Scientist: The target is a heme-binding protein from the Terrabacteria group: MQSGDRSTILLEEAQAVIQAAMEKAREIGQPMNVAVVDNGRDLKAFARMEDAWLGSINIAVDKAFTSASFLMPTQELAEMTQPGQPLYGLETTNEGRVINFAGGIPLMRGEEVAGAVGVSGGTVDQDQEVAEAGAAAF

The starting minibinder is: MTLAEAWAEFVRIFKQIRGVNDAVDATGQSHNPEQFRRYLELSRMLLRARRRVKRAEREEAAQ

Predicted starting complex, target first:
């Protein structure tokens, strides 16, 4: 863990993000995996809702990791990596950990990165909606 | 700054962040203090470059 001198997300804040995401997931009826990483991309907190797809546990973590790595939502990264876009071909970096699907959102303290949330377990639109609800609690 | 120039700067910084993170990931360890300081510096630059891209996009759309 990196020191708190970096304005990184606190555990209590990460837990609040996860709770808000899970509340949205329950509202829409889609169990999710929700991960929060700190501003150094290290896992801070994780929750697997009952019946959430086990195959997307690492995807949720990797969405958070990707969003923290590049300081943008993974949905925006997906747009920028399409053919003819500025980042085309860059999605295969970091030993395959870079995710260019919706569901990852950076958690910002003003202009400073505090961490990121990643959500996976449903459609990419559902993952994004749940991630947005979590990020709004930060 | 033109839209093309804003994108070029964004891509340049993006690649530098990737380079730092790739070097860290190759060790199997977290960022050491020097790598972390560099990563945070680049992340601030990337956020500013991203805003410049969005500003340039709005300015071109307004013309």
């Amino acid at each position: 863990m990196q020191s708190g001198d970096r304005s990184t997300i606190l555990l209590e804040e990460a837990q609040a993000v996860i709770q808000a995401a899970m509340e949205k997931a329950r509202e829409i009826g889609q169990p999710m995996n929700v991960a929060v990483v700190d501003n150094g991309r290290d896992l801070k907190a994780f929750a697997r809702m009952e019946d959430a797809w086990l195959g997307s546990i690492n995807i949720a973590v990797d969405k958070a990791f990707t969003s923290a790595s590049f300081l943008m939502p993974t949905q925006e990264l997906a747009e920028m990596t399409q053919p003819g876009q500025p980042l085309y071909g860059l999605e295969t970096t970091n030993e395959g950990r870079v995710i260019n699907f919706a569901g990852g959102i950076p958690l910002m303290r003003g202009e400073e990165v505090a961490g990121a949330v990643g959500v996976s377990g449903g459609t990419v639109d559902q993952d994004q909606e749940v991630a947005e609800a979590g990020a709004a609690a930060f | 700054m033109t839209l093309a120039e804003a994108w070029a700067e964004f891509v340049r910084i993006f690649k530098q962040i990737r380079g730092v993170n790739d070097a860290v990931d190759a060790t199997g360890q977290s960022h050491n203090p020097e790598q972390f300081r560099r990563y945070l510096e680049l992340s601030r630059m990337l956020l500013r470059a991203r805003r410049r891209v969005k500003r340039a996009e709005r300015e071109e759309a307004a013309q």

Colleague: The structures and the effect of each change are inferred from computed predictions, not measured.

Scientist: The first trial is D25Q+F36W, in binder helices 1 and 2 respectively. Is predicted binding worse or better?

Colleague: The starting design has no reliable placement on the target, so neither old residue has known partners. Predicted binding is worse. The variant cannot be placed either, so no contacts explain why. The start remains our template, the best design so far.

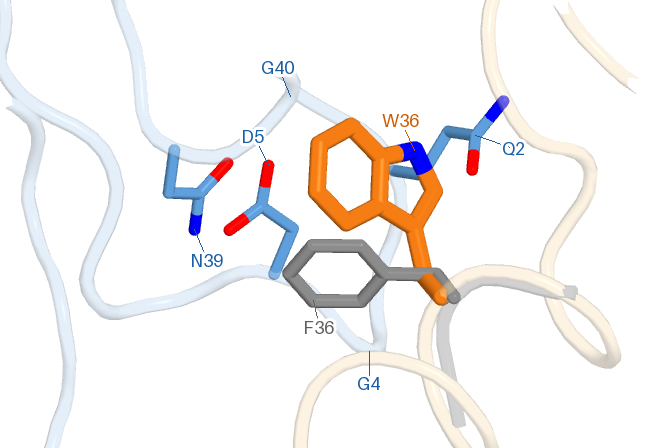
F36W near target N39 and G40, with the old binder laid onto the new pose, the old side chain gray, the new one orange and target residues blue. The close-ups each come from a single predicted structure, whose polar contacts are dashed; some don't hold up in repeat predictions, and the text doesn't count them.

Scientist: Is predicted binding lower or higher after S43T+R50Y, both in helix 2?

Colleague: Lower. Threonine adds a branch and tyrosine replaces a positive charge with a ring, but without a dependable pose the cause is unclear.

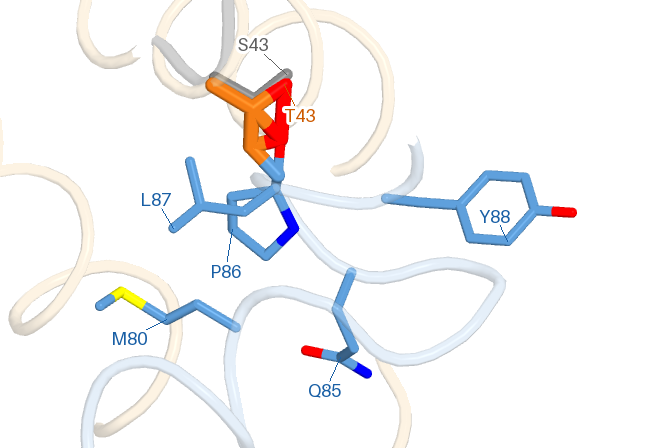
S43T near target M80, P86 and L87, with the old binder laid onto the new pose.

Scientist: Does N21R+L40Q, one change in each helix, gain or lose affinity against the template?

Colleague: It is predicted to lose affinity. Its placement stays uncertain, so I cannot trace the loss to either change.

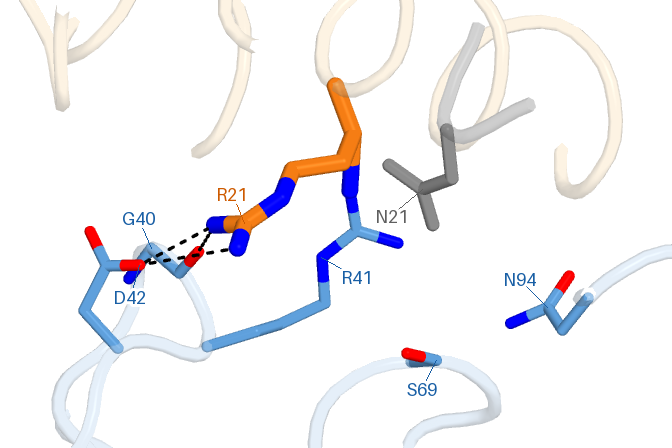
N21R with target R41, D42 and S69.

Scientist: Explain what S43E+L46Y, in helix 2, does to binding.

Colleague: It impairs predicted binding. Again there is no trustworthy interface to interpret, and the template stays.

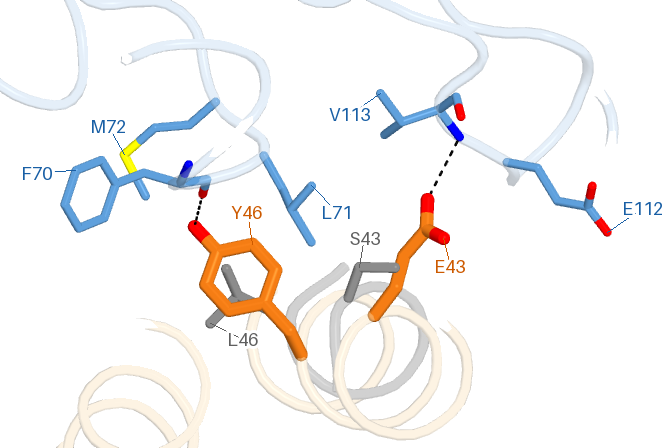
S43E+L46Y with target F70, L71 and M72.

Scientist: Is binding worse or better with H31M+S43Q, in the binder's loop and helix 2?

Colleague: Far better in the prediction, and this becomes the template. The binder now has a defined pose. Its M31 rests against target R41, while its Q43 hydrogen-bonds to the backbone of target A68 and S69 and touches L71. Glutamine plausibly reaches backbone groups that serine cannot, and methionine suits the hydrocarbon stem of arginine. Neither change can be credited alone.

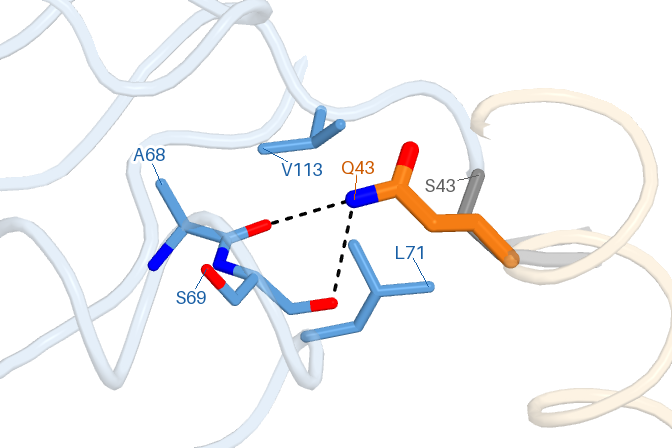
S43Q with target A68, S69 and L71.

Scientist: M31Q+Q43W replaces the binder residues touching target R41 and the A68, S69 and L71 patch. Is binding lower or higher?

Colleague: Predicted binding is far lower, and the pose becomes uncertain again. Tryptophan probably cannot reproduce glutamine's backbone hydrogen bonds, though losing methionine may also matter. We keep the template.

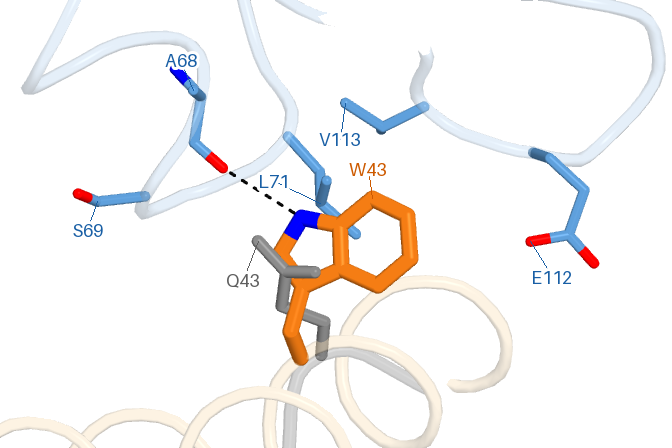
Q43W with target A68, S69 and L71.

Scientist: In helix 2, binder Y39 touches target R41, and binder R50 forms a salt bridge with target E76 and contacts M80. Does Y39F+R50K gain or lose affinity?

Colleague: It gains predicted affinity and becomes the template. Binder F39 touches target S69 as well as R41. Binder K50 keeps the E76 bridge without the M80 contact, and binder R18 gains a bridge to target E95. Shedding the hydroxyl may let the ring sit more snugly, but that change is not isolated.

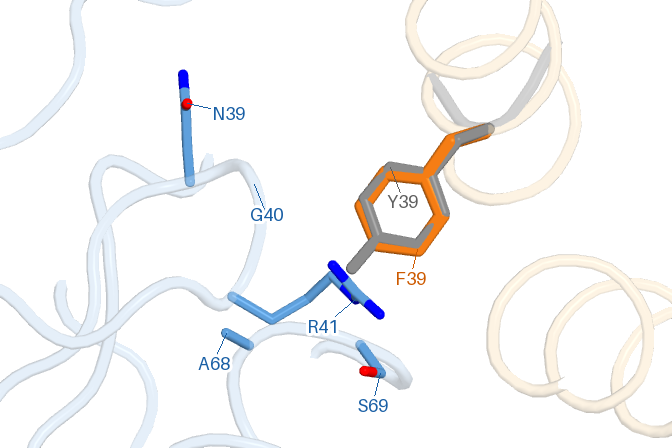
Y39F with target R41 and S69.

Scientist: Binder D25 pairs with the charge of target R41, and binder Q43 holds the target backbone. What does D25E+Q43F do to binding?

Colleague: It greatly impairs predicted binding, leaving no reliable pose. Phenylalanine's side chain cannot replace glutamine's hydrogen bonds, which is a likely cause. Glutamate preserves the charge at 25, but its extra length could also contribute.

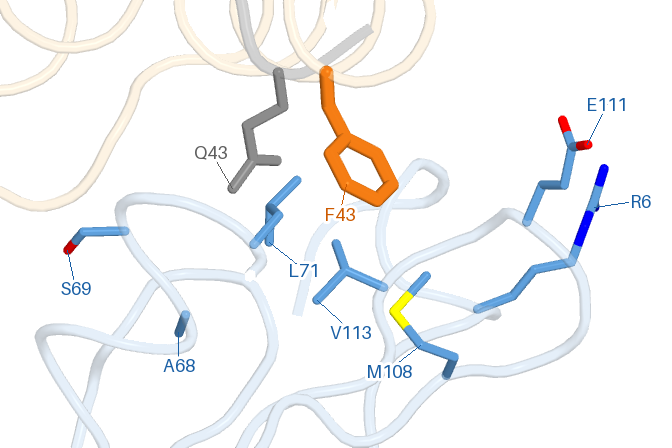
Q43F with target A68, S69 and L71.

Scientist: In helix 2, binder L46 and L47 lie against target F70 and L71 respectively. Is binding worse or better with L46F+L47N?

Colleague: Neither; predicted binding is about the same, so the template stays. The pose shifts, with binder F46 meeting target L71 and M72, and binder N47 hydrogen-bonding to the backbone of target E111. Helix 1 also trades contacts, its F10 moving from target M72 to L87. The gains and losses may simply cancel.

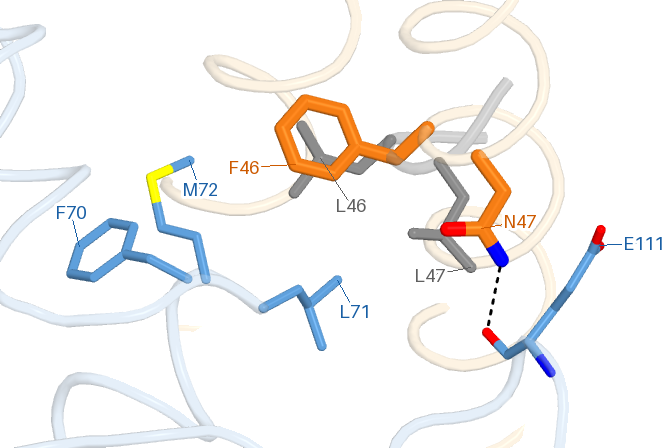
L46F+L47N with target F70, L71, M72 and E111.

Scientist: Is binding lower or higher after W7R+R18M+N32T+L40Y?

Colleague: In helix 1, binder W7 touches target M80 and P86, while binder R18 lies against target L90, E95 and V98, bridging to E95. Binder N32, in the loop, and L40 have no consistent partners. Predicted binding is higher, and all four changes enter the template.

Binder R7 keeps the P86 contact and hydrogen-bonds to the backbone of target G84. Binder M18 gives up the salt bridge and nestles among target F70, L90 and V98, a nonpolar patch that should suit methionine. Binder Y40 touches and hydrogen-bonds to target E112, while binder T32 still lacks a steady partner. Any of these new interactions might account for the gain.

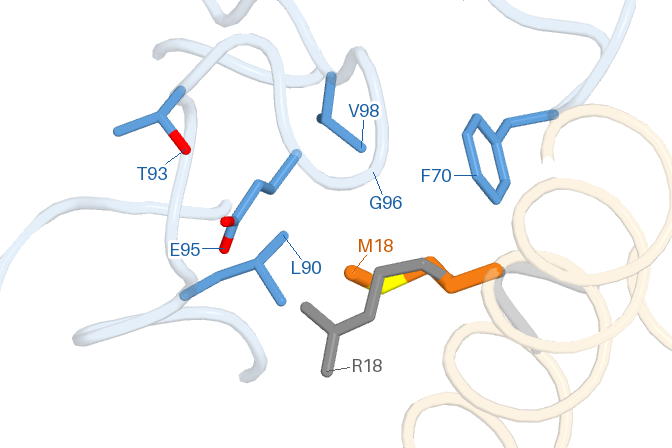
R18M with target F70, L90, E95 and V98.

Scientist: Binder F14, in helix 1, sits among target F70, L77, L87, L90 and V98, and binder F39 touches target R41 and S69. Does F14I+F39Y gain or lose affinity?

Colleague: It loses predicted affinity. Binder I14 no longer reaches target L77 or V98, and binder Y39 loses target S69, despite contacts gained elsewhere. Isoleucine probably underfills the hydrophobic patch. Tyrosine at 39 is again on the weaker side of a comparison, though again with a companion change.

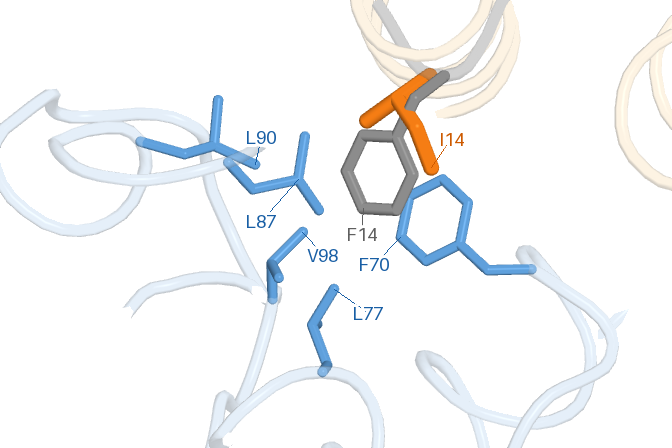
F14I with target F70, L77, L87, L90 and V98.

Scientist: F14Y+Q43W alters the ring in that patch and the glutamine bonded to the target backbone. What does it do to binding?

Colleague: It severely impairs modelled binding, and the binder shifts. Its Y14 retains only target F70 and L87, while its W43 leans on target L71 and M108 without the backbone bonds. A hydroxyl may be unwelcome in such a greasy site, and an aromatic at 43 once more accompanies a large loss.

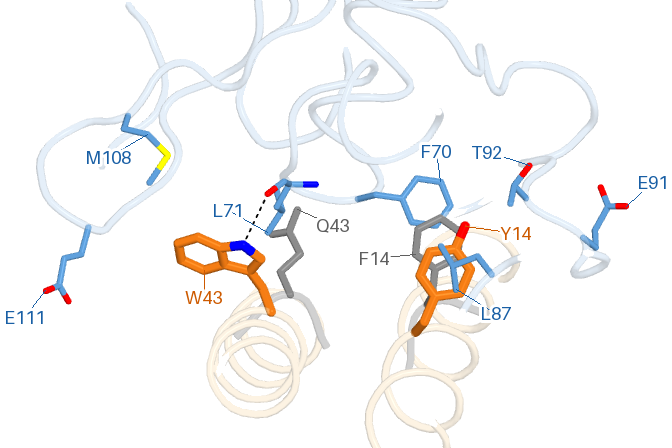
F14Y+Q43W with target F70, L71, L87 and M108.

Scientist: Binder R7 engages target G84 and P86, and binder F39 rests on target R41 and S69. Is binding worse or better with R7M+F39Q?

Colleague: It is predicted to be far worse. Binder M7 keeps the P86 contact but loses the hydrogen bond, and binder Q39 only grazes target N39. A bridge from binder D25 to target R97 also disappears. Loosening two separate anchors together may explain the size of the drop.

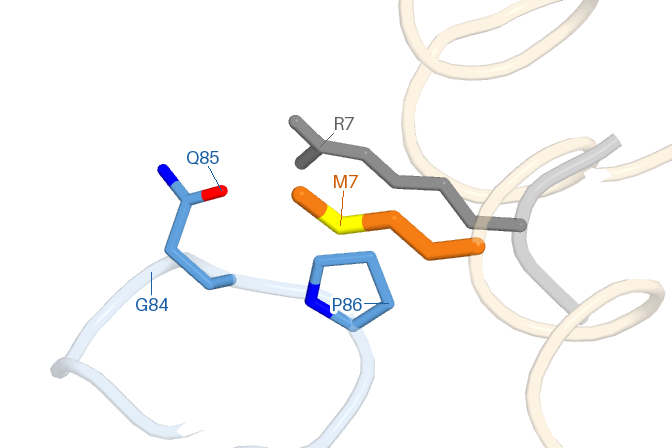
R7M with target G84, Q85 and P86.

Scientist: In the template, D25 bridges to target R41 and R97, and binder L46 touches target F70. Is binding lower or higher after D25S+L46F?

Colleague: Far lower, by prediction. Binder S25 hydrogen-bonds to target R41 and N94, binder F46 moves to target L71 and M72, and binder R7 loses its hold on target G84 and P86. Neutral serine is probably a poor substitute for an acid between two arginines. L46F appears tolerated alongside L47N, which points toward D25S without isolating it.

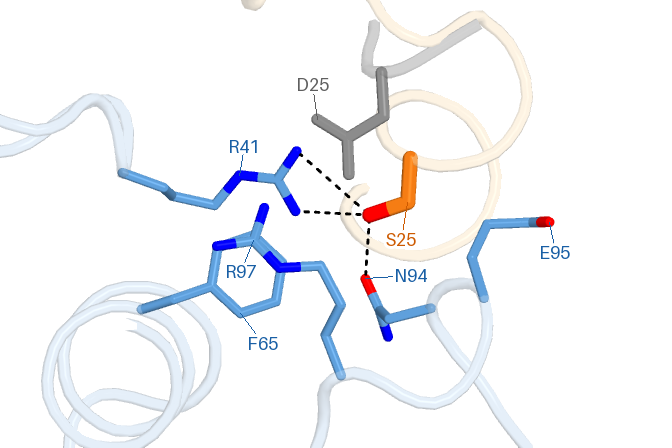
D25S with target R41, N94 and R97.

Scientist: Does F14I+I17N+D25W+L47V gain or lose affinity against the template?

Colleague: Binder F14 fills the hydrophobic patch, and its helix 1 neighbor I17 touches target S69 and F70. Binder D25 pairs with both target arginines, and binder L47 contacts target L71. The variant loses a great deal of predicted affinity and cannot be placed reliably. Reduced nonpolar packing and the missing charge are plausible causes, but their shares cannot be separated.

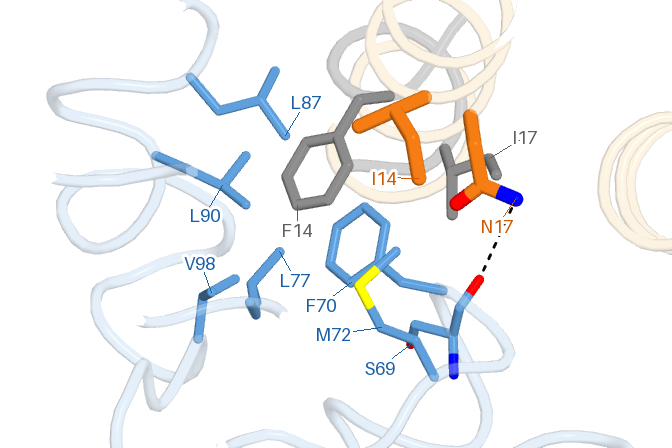
F14I+I17N with target S69, F70, L87 and L90.

Scientist: Binder N21 hydrogen-bonds to target R41 and S69 and touches F65. Binder K50 bridges to target E76 and, in this template, contacts M80. Explain what N21L+K50R does to binding.

Colleague: It sharply impairs predicted binding. Binder L21 lies against target R41, F65, S69 and F70, but the hydrogen bonds are gone. Binder R50 keeps the bridge without touching M80, and binder I17, M18 and M31 each lose a contact. Extra packing seems not to replace asparagine's polar bonds, although arginine at 50 may share the blame.

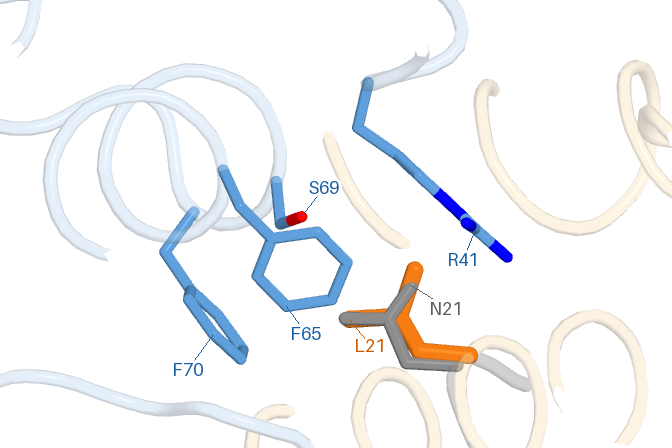
N21L with target R41, F65, S69 and F70.

Scientist: Which design is best overall?

Colleague: The template from the tenth trial, predicted to bind far better than the start. It carries W7R+R18M+H31M+N32T+Y39F+L40Y+S43Q+R50K, and its sequence is: MTLAEARAEFVRIFKQIMGVNDAVDATGQSMTPEQFRRFYELQRMLLRAKRRVKRAEREEAAQ

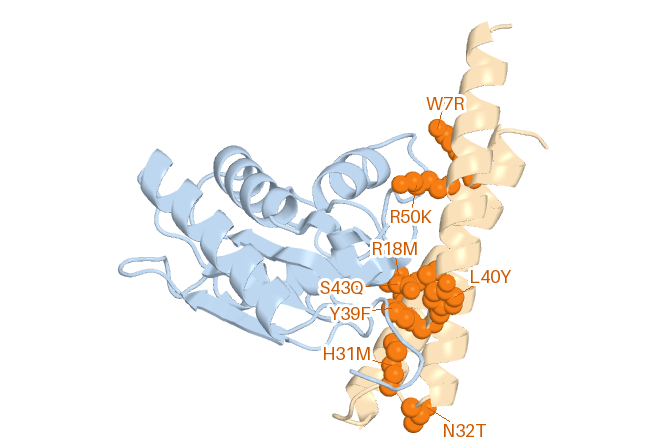
The whole final complex, with the target pale blue, the binder pale orange and side chains that differ from the start as orange spheres.

Scientist: What does this target want from a binder?

Colleague: The predictions favor a hydrophobic center surrounded by specific polar contacts. On binder helix 1, that means phenylalanine at 14, with nonpolar F10, I17 and M18, covering the target surface around F70, L87, L90 and V98. Farther along, they favor a hydrogen-bonding asparagine at 21 and aspartate at 25 for target R41 and R97. Arginine at binder position 7 reaches the target's G84 backbone, and methionine at 31 covers target R41.

On helix 2, they favor phenylalanine at 39, glutamine at 43 for the backbone of target A68 and S69, tyrosine at 40 for target E112, and lysine at 50 for target E76. Binder positions 46 and 47 show some latitude when changed together.

Since every trial combines changes, these preferences are inferences. With that caution, the predictions argue against aromatics at binder position 43, a smaller or more polar residue at 14, a more polar one at 39, and giving up the hydrogen bonds at 21 or the negative charge at 25.